# Reading a minibinder's interface with a nuclear transport factor 2 family protein

The starting design is an 80-residue minibinder that lays its first helix and the following loop against a bacterial nuclear transport factor 2 family protein. Its second and third helices add further contacts.

Starting design: MEEELEEFSPEELEEIIDSTVYQVVMYFMGFNLDVDEMVEEAMERFEREFPNNLYSDEYVRRVVRRLAEEVLRELEELLQ

Target: MSSMEAVIDAVYEVISGPKDQKRDWNRMRSLFVPGARLISVHAGKDGASEARVMSVEDYIRLAQPLMEKDGFFERESHRTVDRYGGIAQVFSTYESRHAAADAKPFQRGINSFQLLFDGHRWWVVTIYWQGEHPDLPLPKQYGG

In silico complex, binder last:
Amino acid sequence: MSSMEAVIDAVYEVISGPKDQKRDWNRMRSLFVPGARLISVHAGKDGASEARVMSVEDYIRLAQPLMEKDGFFERESHRTVDRYGGIAQVFSTYESRHAAADAKPFQRGINSFQLLFDGHRWWVVTIYWQGEHPDLPLPKQYGG
Amino acid sequence: MEEELEEFSPEELEEIIDSTVYQVVMYFMGFNLDVDEMVEEAMERFEREFPNNLYSDEYVRRVVRRLAEEVLRELEELLQ
Repeated sequence: MSSMEAVIDAVYEVISGPKDQKRDWNRMRSLFVPGARLISVHAGKDGASEARVMSVEDYIRLAQPLMEKDGFFERESHRTVDRYGGIAQVFSTYESRHAAADAKPFQRGINSFQLLFDGHRWWVVTIYWQGEHPDLPLPKQYGG
Repeated sequence: MEEELEEFSPEELEEIIDSTVYQVVMYFMGFNLDVDEMVEEAMERFEREFPNNLYSDEYVRRVVRRLAEEVLRELEELLQ
């Protein structure tokens, strides 16, 4: 991955596909540094944020049956980037659809990417995300 | 003009709720999911999408819980 944009696009591309199509999980693995984390965040019972931390392999095991059941296509609708030397952070607003042509996504949220340039290519260090909810609408500054 | 939902069969209800439960698992994405949180989220989604359905909240909640428990058990087996 020679550019930051290419690594992010590859993440969205790898997880997207129609019902019953196995994704290229080897390509997924190749995008992340060893020890990378994938972390889902949501509001808990008391309103405080709770996180579920996964390895890349944990994510793949869980995501494969979920994404194959009804088809899953995720794309970015808005991006904000900060870069300093070999590190970057990206707030990437996502929309998820069961079919690419669906007029409305069934979910939206923000993927927060932490990225590393190692001198040759870009890597994903962490993605953590939170889904939009009626009590947590997407802000206008992030494409809401 | 919005159309009100009509009555759907128990089989159709289970198909709808199964789909809703999978969306809720995707929303929480991870291990050690809390069944009670899943049920509440799924109930909120179902009621929002089908505000005029003819099933009682109590009945729908029982179906939601049963299907949520089934999905979690299946996922736990895959994740072992």

The binder's Met26 and Met29 meet a hydrophobic patch around target Leu66, while its backbone hydrogen-bonds to target Ser40 and Arg52. Below, residues belong to the binder unless marked as the target's. Every structure and outcome here is a computer prediction, with no laboratory measurement behind it. Each variant is made from, and compared with, the working design, meaning the best so far.

## The end of the first helix and its loop

What happens with tyrosine in place of Phe28, which rests on target His42, and valine in place of Phe31, which lies against target Met54 and Asp58?

Result: The pair is predicted to impair binding. Val31 moves to target His42, Ala51 and Arg52, and backbone hydrogen bonds to target Ser40 and Arg52 disappear, which probably loosens the loop.

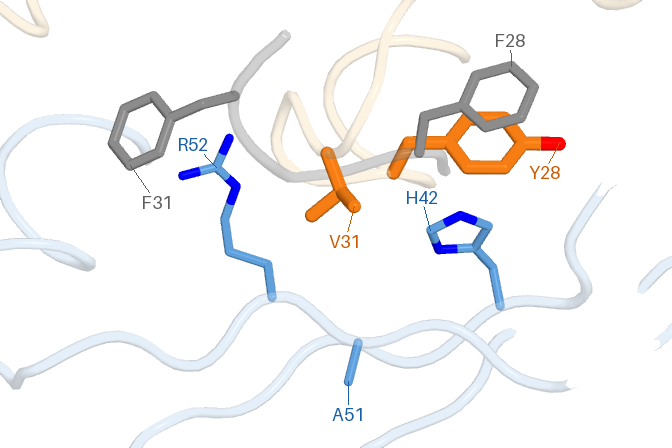
Valine in place of Phe31 and tyrosine in place of Phe28 near target His42 and Arg52, with old side chains gray, new ones orange and target residues blue. Throughout, dashed lines are the polar contacts of just the one model drawn; the discussion ignores those that don't recur across predictions.

How about alanine in place of Tyr27, whose ring meets target His42, Gly131 and His133, plus serine in place of Asn32, which grazes target Arg52?

Result: This variant is far inferior by the score and cannot be placed reliably. Losing the large ring is the likelier cause, though neither mutation is tested alone.

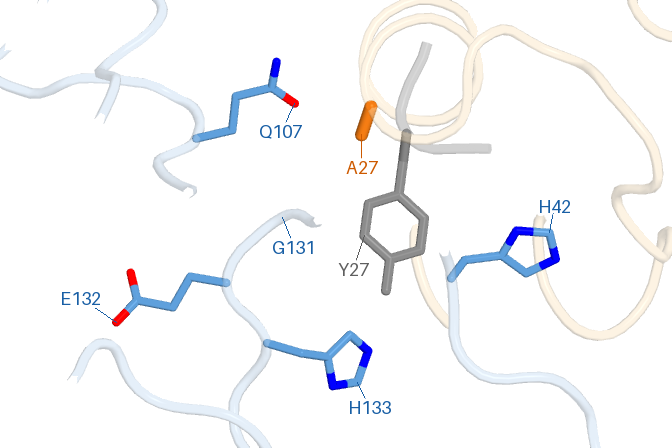
Alanine in place of Tyr27, near target His42, Gly131 and His133.

What follows from tyrosine in place of Phe31, beside target Met54 and Asp58, and alanine in place of Asp34, which forms a salt bridge with target Lys45?

Result: Predicted binding is greatly impaired, and the pose is uncertain. The added hydroxyl, the missing charge pair or both could be responsible.

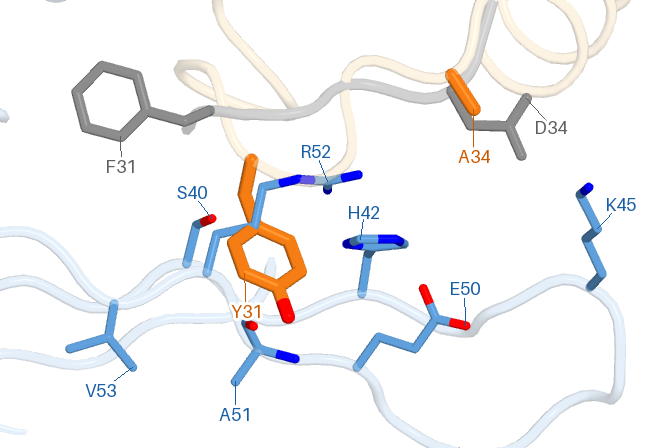
Tyrosine in place of Phe31 and alanine in place of Asp34, near target Lys45 and Arg52.

And glutamate in place of that same Phe31, with leucine in place of Arg48, which brushes target Pro134, and tyrosine in place of Leu79, which contacts target Arg61 and Leu62?

Result: The combination is far inferior by the score, with no dependable pose. A carboxylate may be poorly suited beside the target's nonpolar Met54 and acidic Asp58.

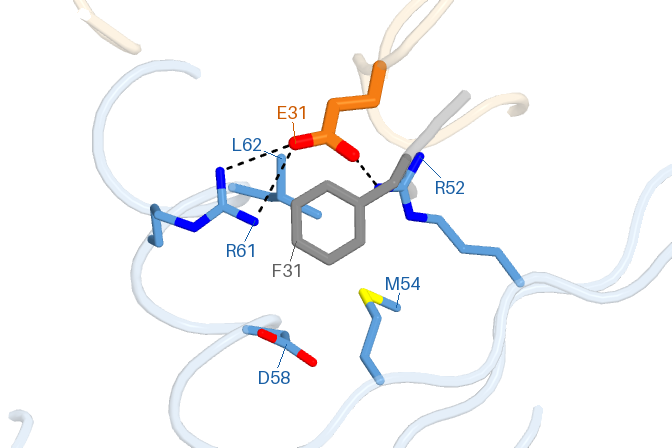
Glutamate in place of Phe31, near target Met54 and Asp58.

## The polar rim and the central loop

What does arginine do in place of both Ser19, just within reach of target Asp70, and Tyr22, which leans on target Leu66 and Lys69?

Result: It is predicted to improve binding, and this becomes the working design. Arg19 forms a salt bridge with target Asp70 and touches target His98, which now hydrogen-bonds to Gln23. These gains apparently outweigh putting Arg22 near the like charge of target Lys69, which loses its bridge to Asp18.

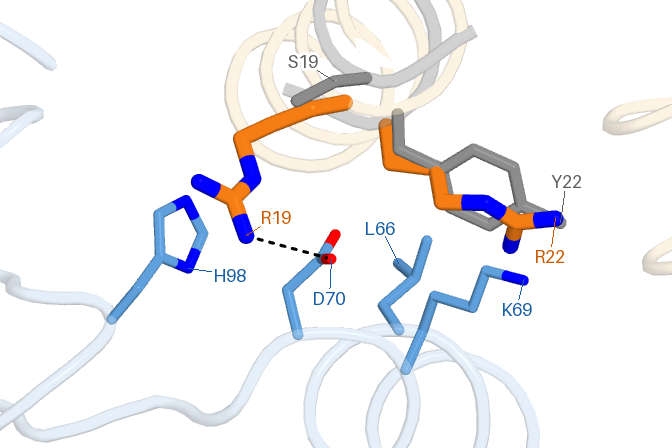
Arginine in place of Ser19 and Tyr22, near target Lys69, Asp70 and His98.

Met29 nestles among target Met54, Tyr59, Leu62, Ala63, Leu66 and Trp129. What if glutamate takes its place, with tryptophan in place of Glu37 (against target Lys45), histidine in place of Glu44 (grazing target His133) and glutamine in place of Glu74 (off the interface)?

Result: By the score, the variant is far inferior. Glu29 touches only target Ser40 and Trp129, and residues 28 and 29 lose their backbone bonds to the target. Putting a charge in a hydrophobic pocket is probably the main cost.

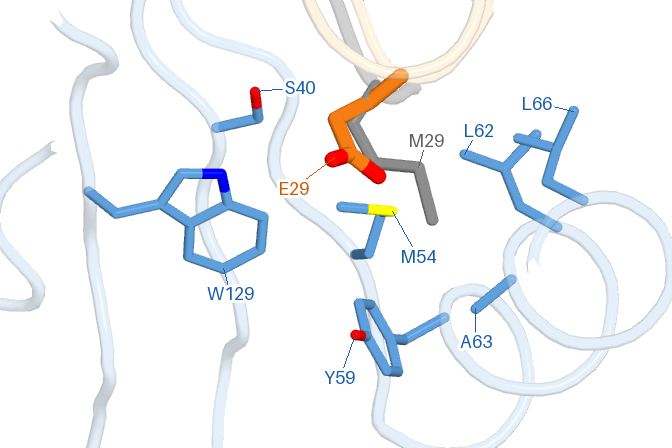
Glutamate in place of Met29, near target Ser40, Leu62 and Trp129.

How does the loop respond to lysine in place of Phe31 (on target Met54, Asp58 and Leu62) and glutamate in place of Leu33 (on target Arg52), alongside lysine in place of Arg48 (on target Pro134)?

Result: These mutations are predicted to impair binding severely, and no trustworthy pose emerges. Charging two hydrophobic loop positions plausibly disrupts their packing.

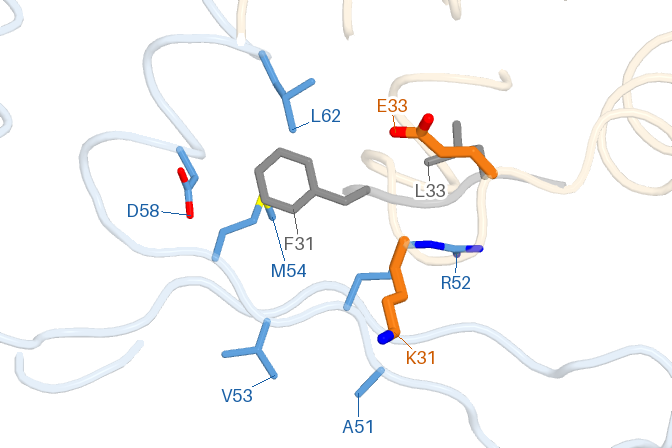
Lysine in place of Phe31 and glutamate in place of Leu33, near target Arg52 and Met54.

Suppose we have serine in place of Arg19, the partner of target Asp70 and His98. What happens if it comes with leucine in place of Phe31 (on target Met54) and aspartate in place of both Leu33 (on target Arg52) and Glu44 (near target His133)?

Result: Modelled binding is greatly impaired. The binder shifts, bringing Leu31 to target Phe72 and Asp33 to target His133, while Ser19 holds no lasting contact. Both rim and loop change, so either could be the cause.

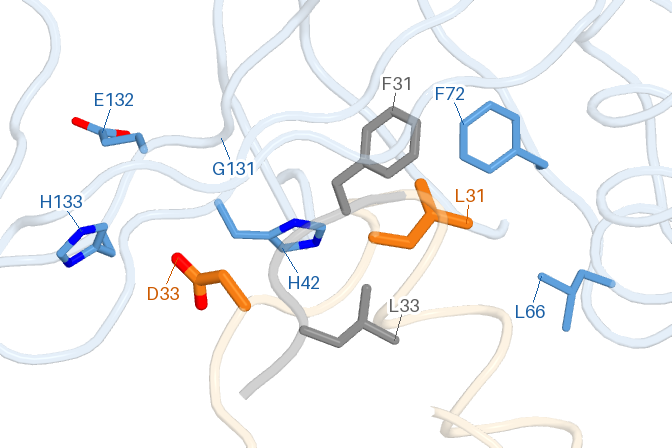
Leucine in place of Phe31 and aspartate in place of Leu33, near target Phe72 and His133.

What if the loop is left alone, with isoleucine in place of Arg19, beside target Asp70 and His98, and glutamine in place of the noncontacting Glu74?

Result: This too is far inferior by the score. The binder shifts similarly, with Gln23 leaving target His98 and Phe106, and Met26 leaving target Phe72. Both shifted variants lack Arg19, suggesting that it steadies this working design, although the start managed with serine.

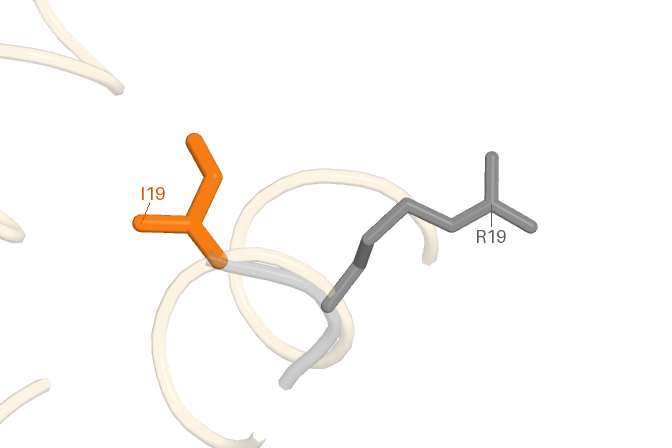
Isoleucine in place of Arg19, with no target residue near enough to draw.

## The hydrophobic patch and its borders

Gln23 hydrogen-bonds to target His98 and lies against target Phe106. What comes of glutamate in its place, with glutamine in place of Leu75 (on target Pro65) and isoleucine in place of Leu5 (off the interface)?

Result: The variant is superior by the score, and all three mutations carry forward. Glu23 keeps both partners, Gln75 skims target Leu62 and Leu66, and Phe31 gains target Ser40, His42 and Glu50, although Arg19 loses its salt bridge. The resettled loop may explain the gain, but no single mutation can claim it.

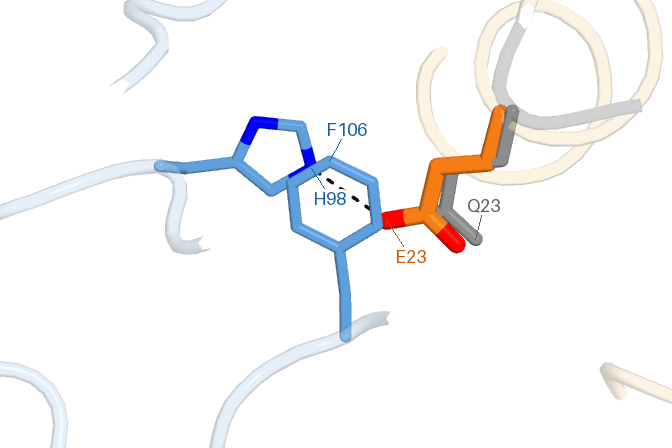
Glutamate in place of Gln23, near target His98 and Phe106.

What about aspartate in place of Gly30, lightly touching target Arg52, Met54 and Leu62, and lysine in place of Gln75, close to target Leu62 and Leu66?

Result: Together they are predicted to impair binding. Asp30 only brushes target Arg52, Lys75 finds no stable partner, and Met29 loses its backbone bond to target Ser40. Glycine may allow a loop shape that aspartate resists.

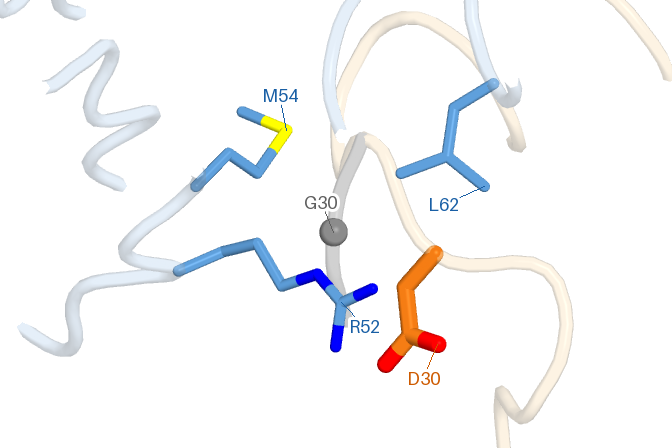
Aspartate in place of Gly30, near target Arg52, Met54 and Leu62.

How does leucine fare in place of both Met26 (on target Leu66, Phe72 and Phe106) and Met29 (in the pocket), with isoleucine in place of the noncontacting Val60 and alanine in place of Leu78 (on target Arg61 and Pro65)?

Result: Predicted binding improves, giving a new working design. The leucines keep most of the methionines' contacts, Ala78 nearly lets go, and Tyr27 gains hydrogen bonds with target His42 and Glu132. Leucine, being less flexible, may fill the same space at a lower entropic cost, though its effect is not isolated.

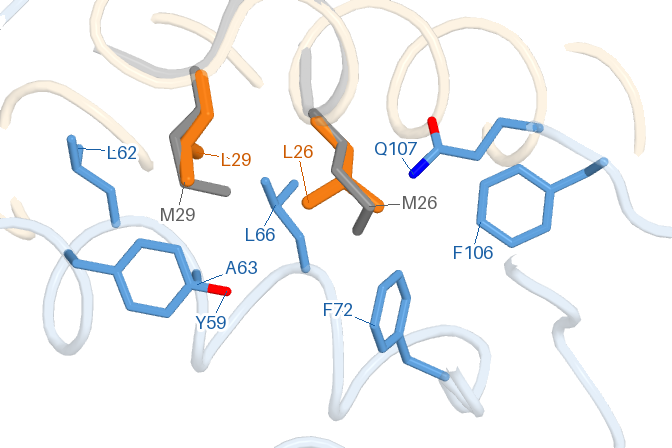
Leucine in place of Met26 and Met29, near target Tyr59, Leu66 and Phe72.

What changes with valine in place of Leu29 (on target Met54, Tyr59 and Leu62), aspartate in place of Glu37 (grazing target Lys45) and methionine in place of Leu79 (on target Leu62)?

Result: The score is about level, so the working design stays. The shorter Val29 loses target Tyr59, while Asp37 forms a salt bridge with target Lys45 and Met79 adds target Asp58. Loss and gains may cancel.

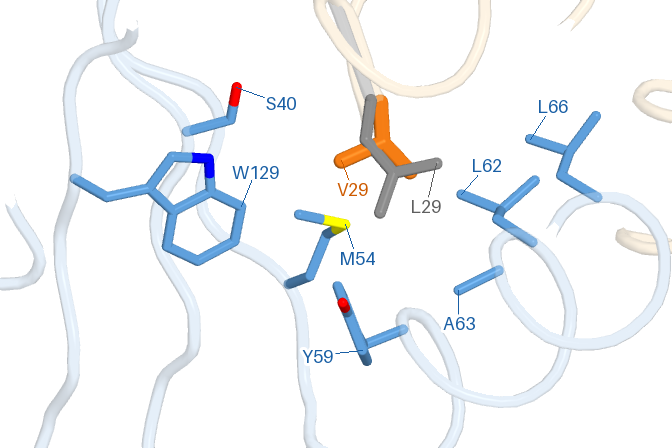
Valine in place of Leu29, near target Met54, Tyr59 and Leu62.

## The charged edges and outer surface

Asp18 sits near the like charge of target Asp70, and Arg22 lies along target Leu66 and Lys69. What happens with threonine in place of Asp18, glutamine in place of Arg22 and alanine in place of Glu37, near target Lys45?

Result: The variant is inferior by the score. Thr18 and Ala37 make no lasting contact, and Gln22 scarcely reaches the target. Although Arg19 regains its salt bridge, Arg22's packing may matter more than relief from repulsion.

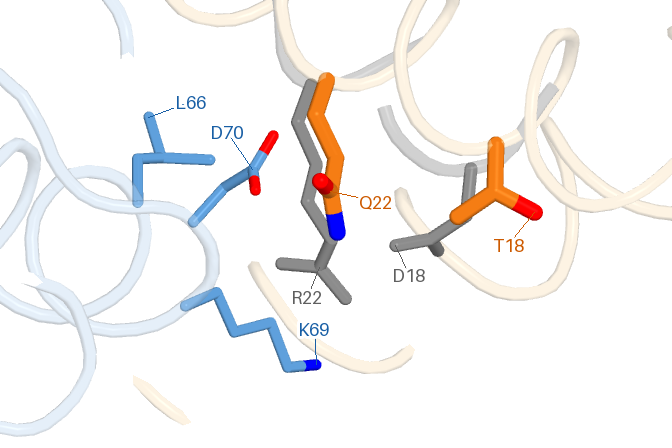
Glutamine in place of Arg22 and threonine in place of Asp18, near target Leu66, Lys69 and Asp70.

What of tyrosine in place of Phe50 and alanine in place of Arg62, neither of which steadily touches the target?

Result: Predicted binding is essentially unchanged, and neither mutation is kept. Both new residues also stay off the interface, which probably explains why.

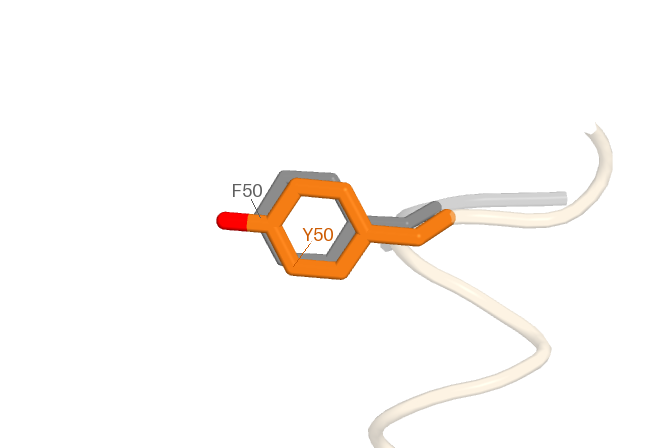
Tyrosine in place of Phe50, with no target residue near enough to draw.

## The pocket around position 29

How does the pocket take tyrosine in place of Leu29, together with glutamine in place of both Phe28 (on target His42) and Arg48 (brushing target Pro134), and methionine in place of Leu79 (on target Leu62)?

Result: The set is predicted to impair binding greatly. The binder shifts, and Tyr29 lies outside the pocket against target His42, which Tyr27 gives up. The ring may be too bulky for leucine's space.

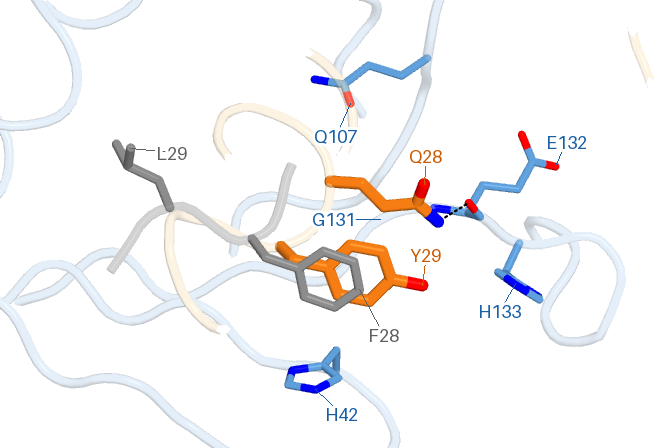
Tyrosine in place of Leu29 and glutamine in place of Phe28, near target His42 and Gly131.

Tyr27 hydrogen-bonds to the backbone of target Gly131 and Glu132. What follows from histidine in its place, with tyrosine in place of both Leu29 and Gly30 at the pocket, and glutamate in place of Leu79, on target Leu62?

Result: Far inferior by the score, this variant has no reliable placement. Histidine's shorter reach and a crowded loop are both plausible causes.

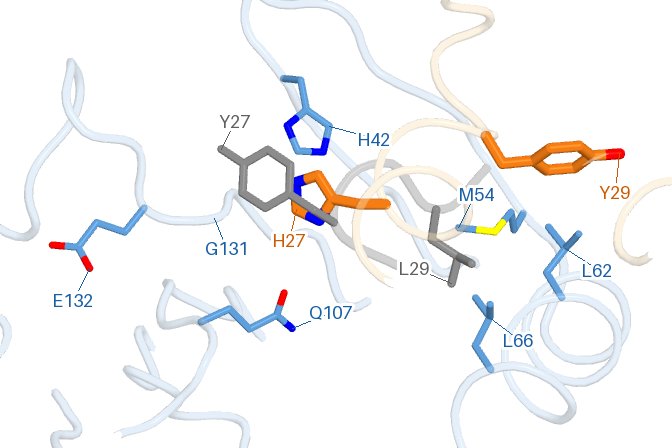
Histidine in place of Tyr27 and tyrosine in place of Leu29, near target His42, Met54 and Gly131.

What happens with threonine in place of Arg19 (on target His98), methionine in place of Leu29 (in the pocket) and leucine in place of Gln75, which now hydrogen-bonds to the backbone of target Leu62?

Result: Binding is predicted to be impaired. Thr19 still touches target His98, but Met29 trades target Met54 for target Ala63, Leu75 cannot make glutamine's hydrogen bond, and Tyr27 loses its bonds to target Gly131 and Glu132. Those missing bonds may account for the decline.

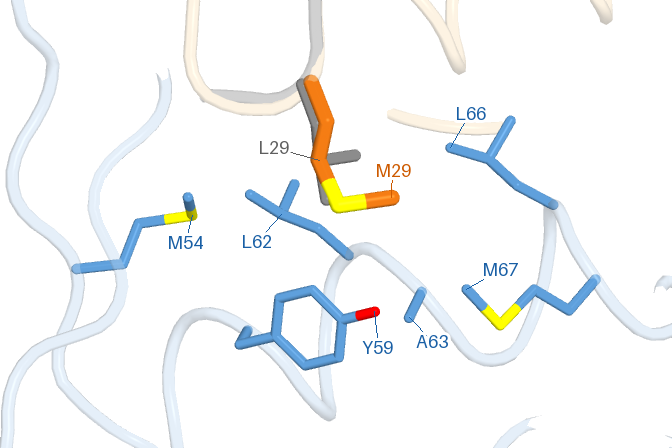
Methionine in place of Leu29, near target Met54, Tyr59 and Ala63.

## The whole interface

The best design, far superior to the start by the score and confidently modelled, carries Ile5, Arg19, Arg22, Glu23, Leu26, Leu29, Ile60, Gln75 and Ala78.

Final design: MEEEIEEFSPEELEEIIDRTVREVVLYFLGFNLDVDEMVEEAMERFEREFPNNLYSDEYIRRVVRRLAEEVLREQEEALQ

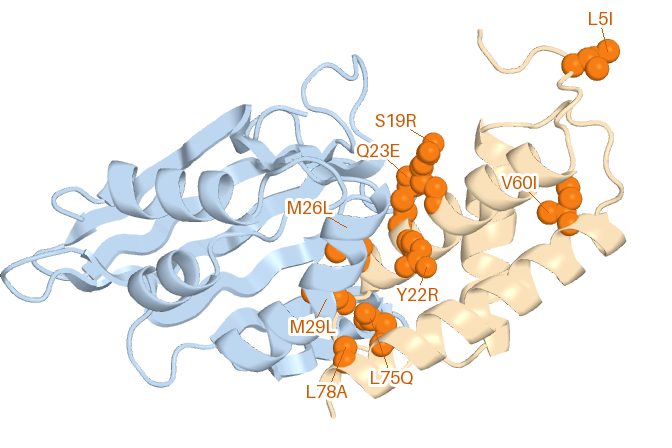
The final complex, with the target pale blue, the binder pale orange and side chains that differ from the start as orange spheres.

What does this target want from a binder? The predictions favor aliphatic side chains at 26 and 29: leucine against target Leu66, Phe72 and Phe106, and leucine in the pocket of target Met54, Tyr59 and Leu62. Around target His42 they favor the rings of Tyr27, Phe28 and Phe31, with glycine at 30 and a backbone bond from residue 29 to target Ser40. At the edges they favor long polar side chains: Arg19 and Glu23 by target His98, Arg22 along target Leu66, and Gln75 by target Leu62.

Because the mutations come in groups, each preference is an inference. With that caution, the predictions argue against charge or a bulky ring at 29, against shortening Arg19 or Tyr27, and against replacing Phe31.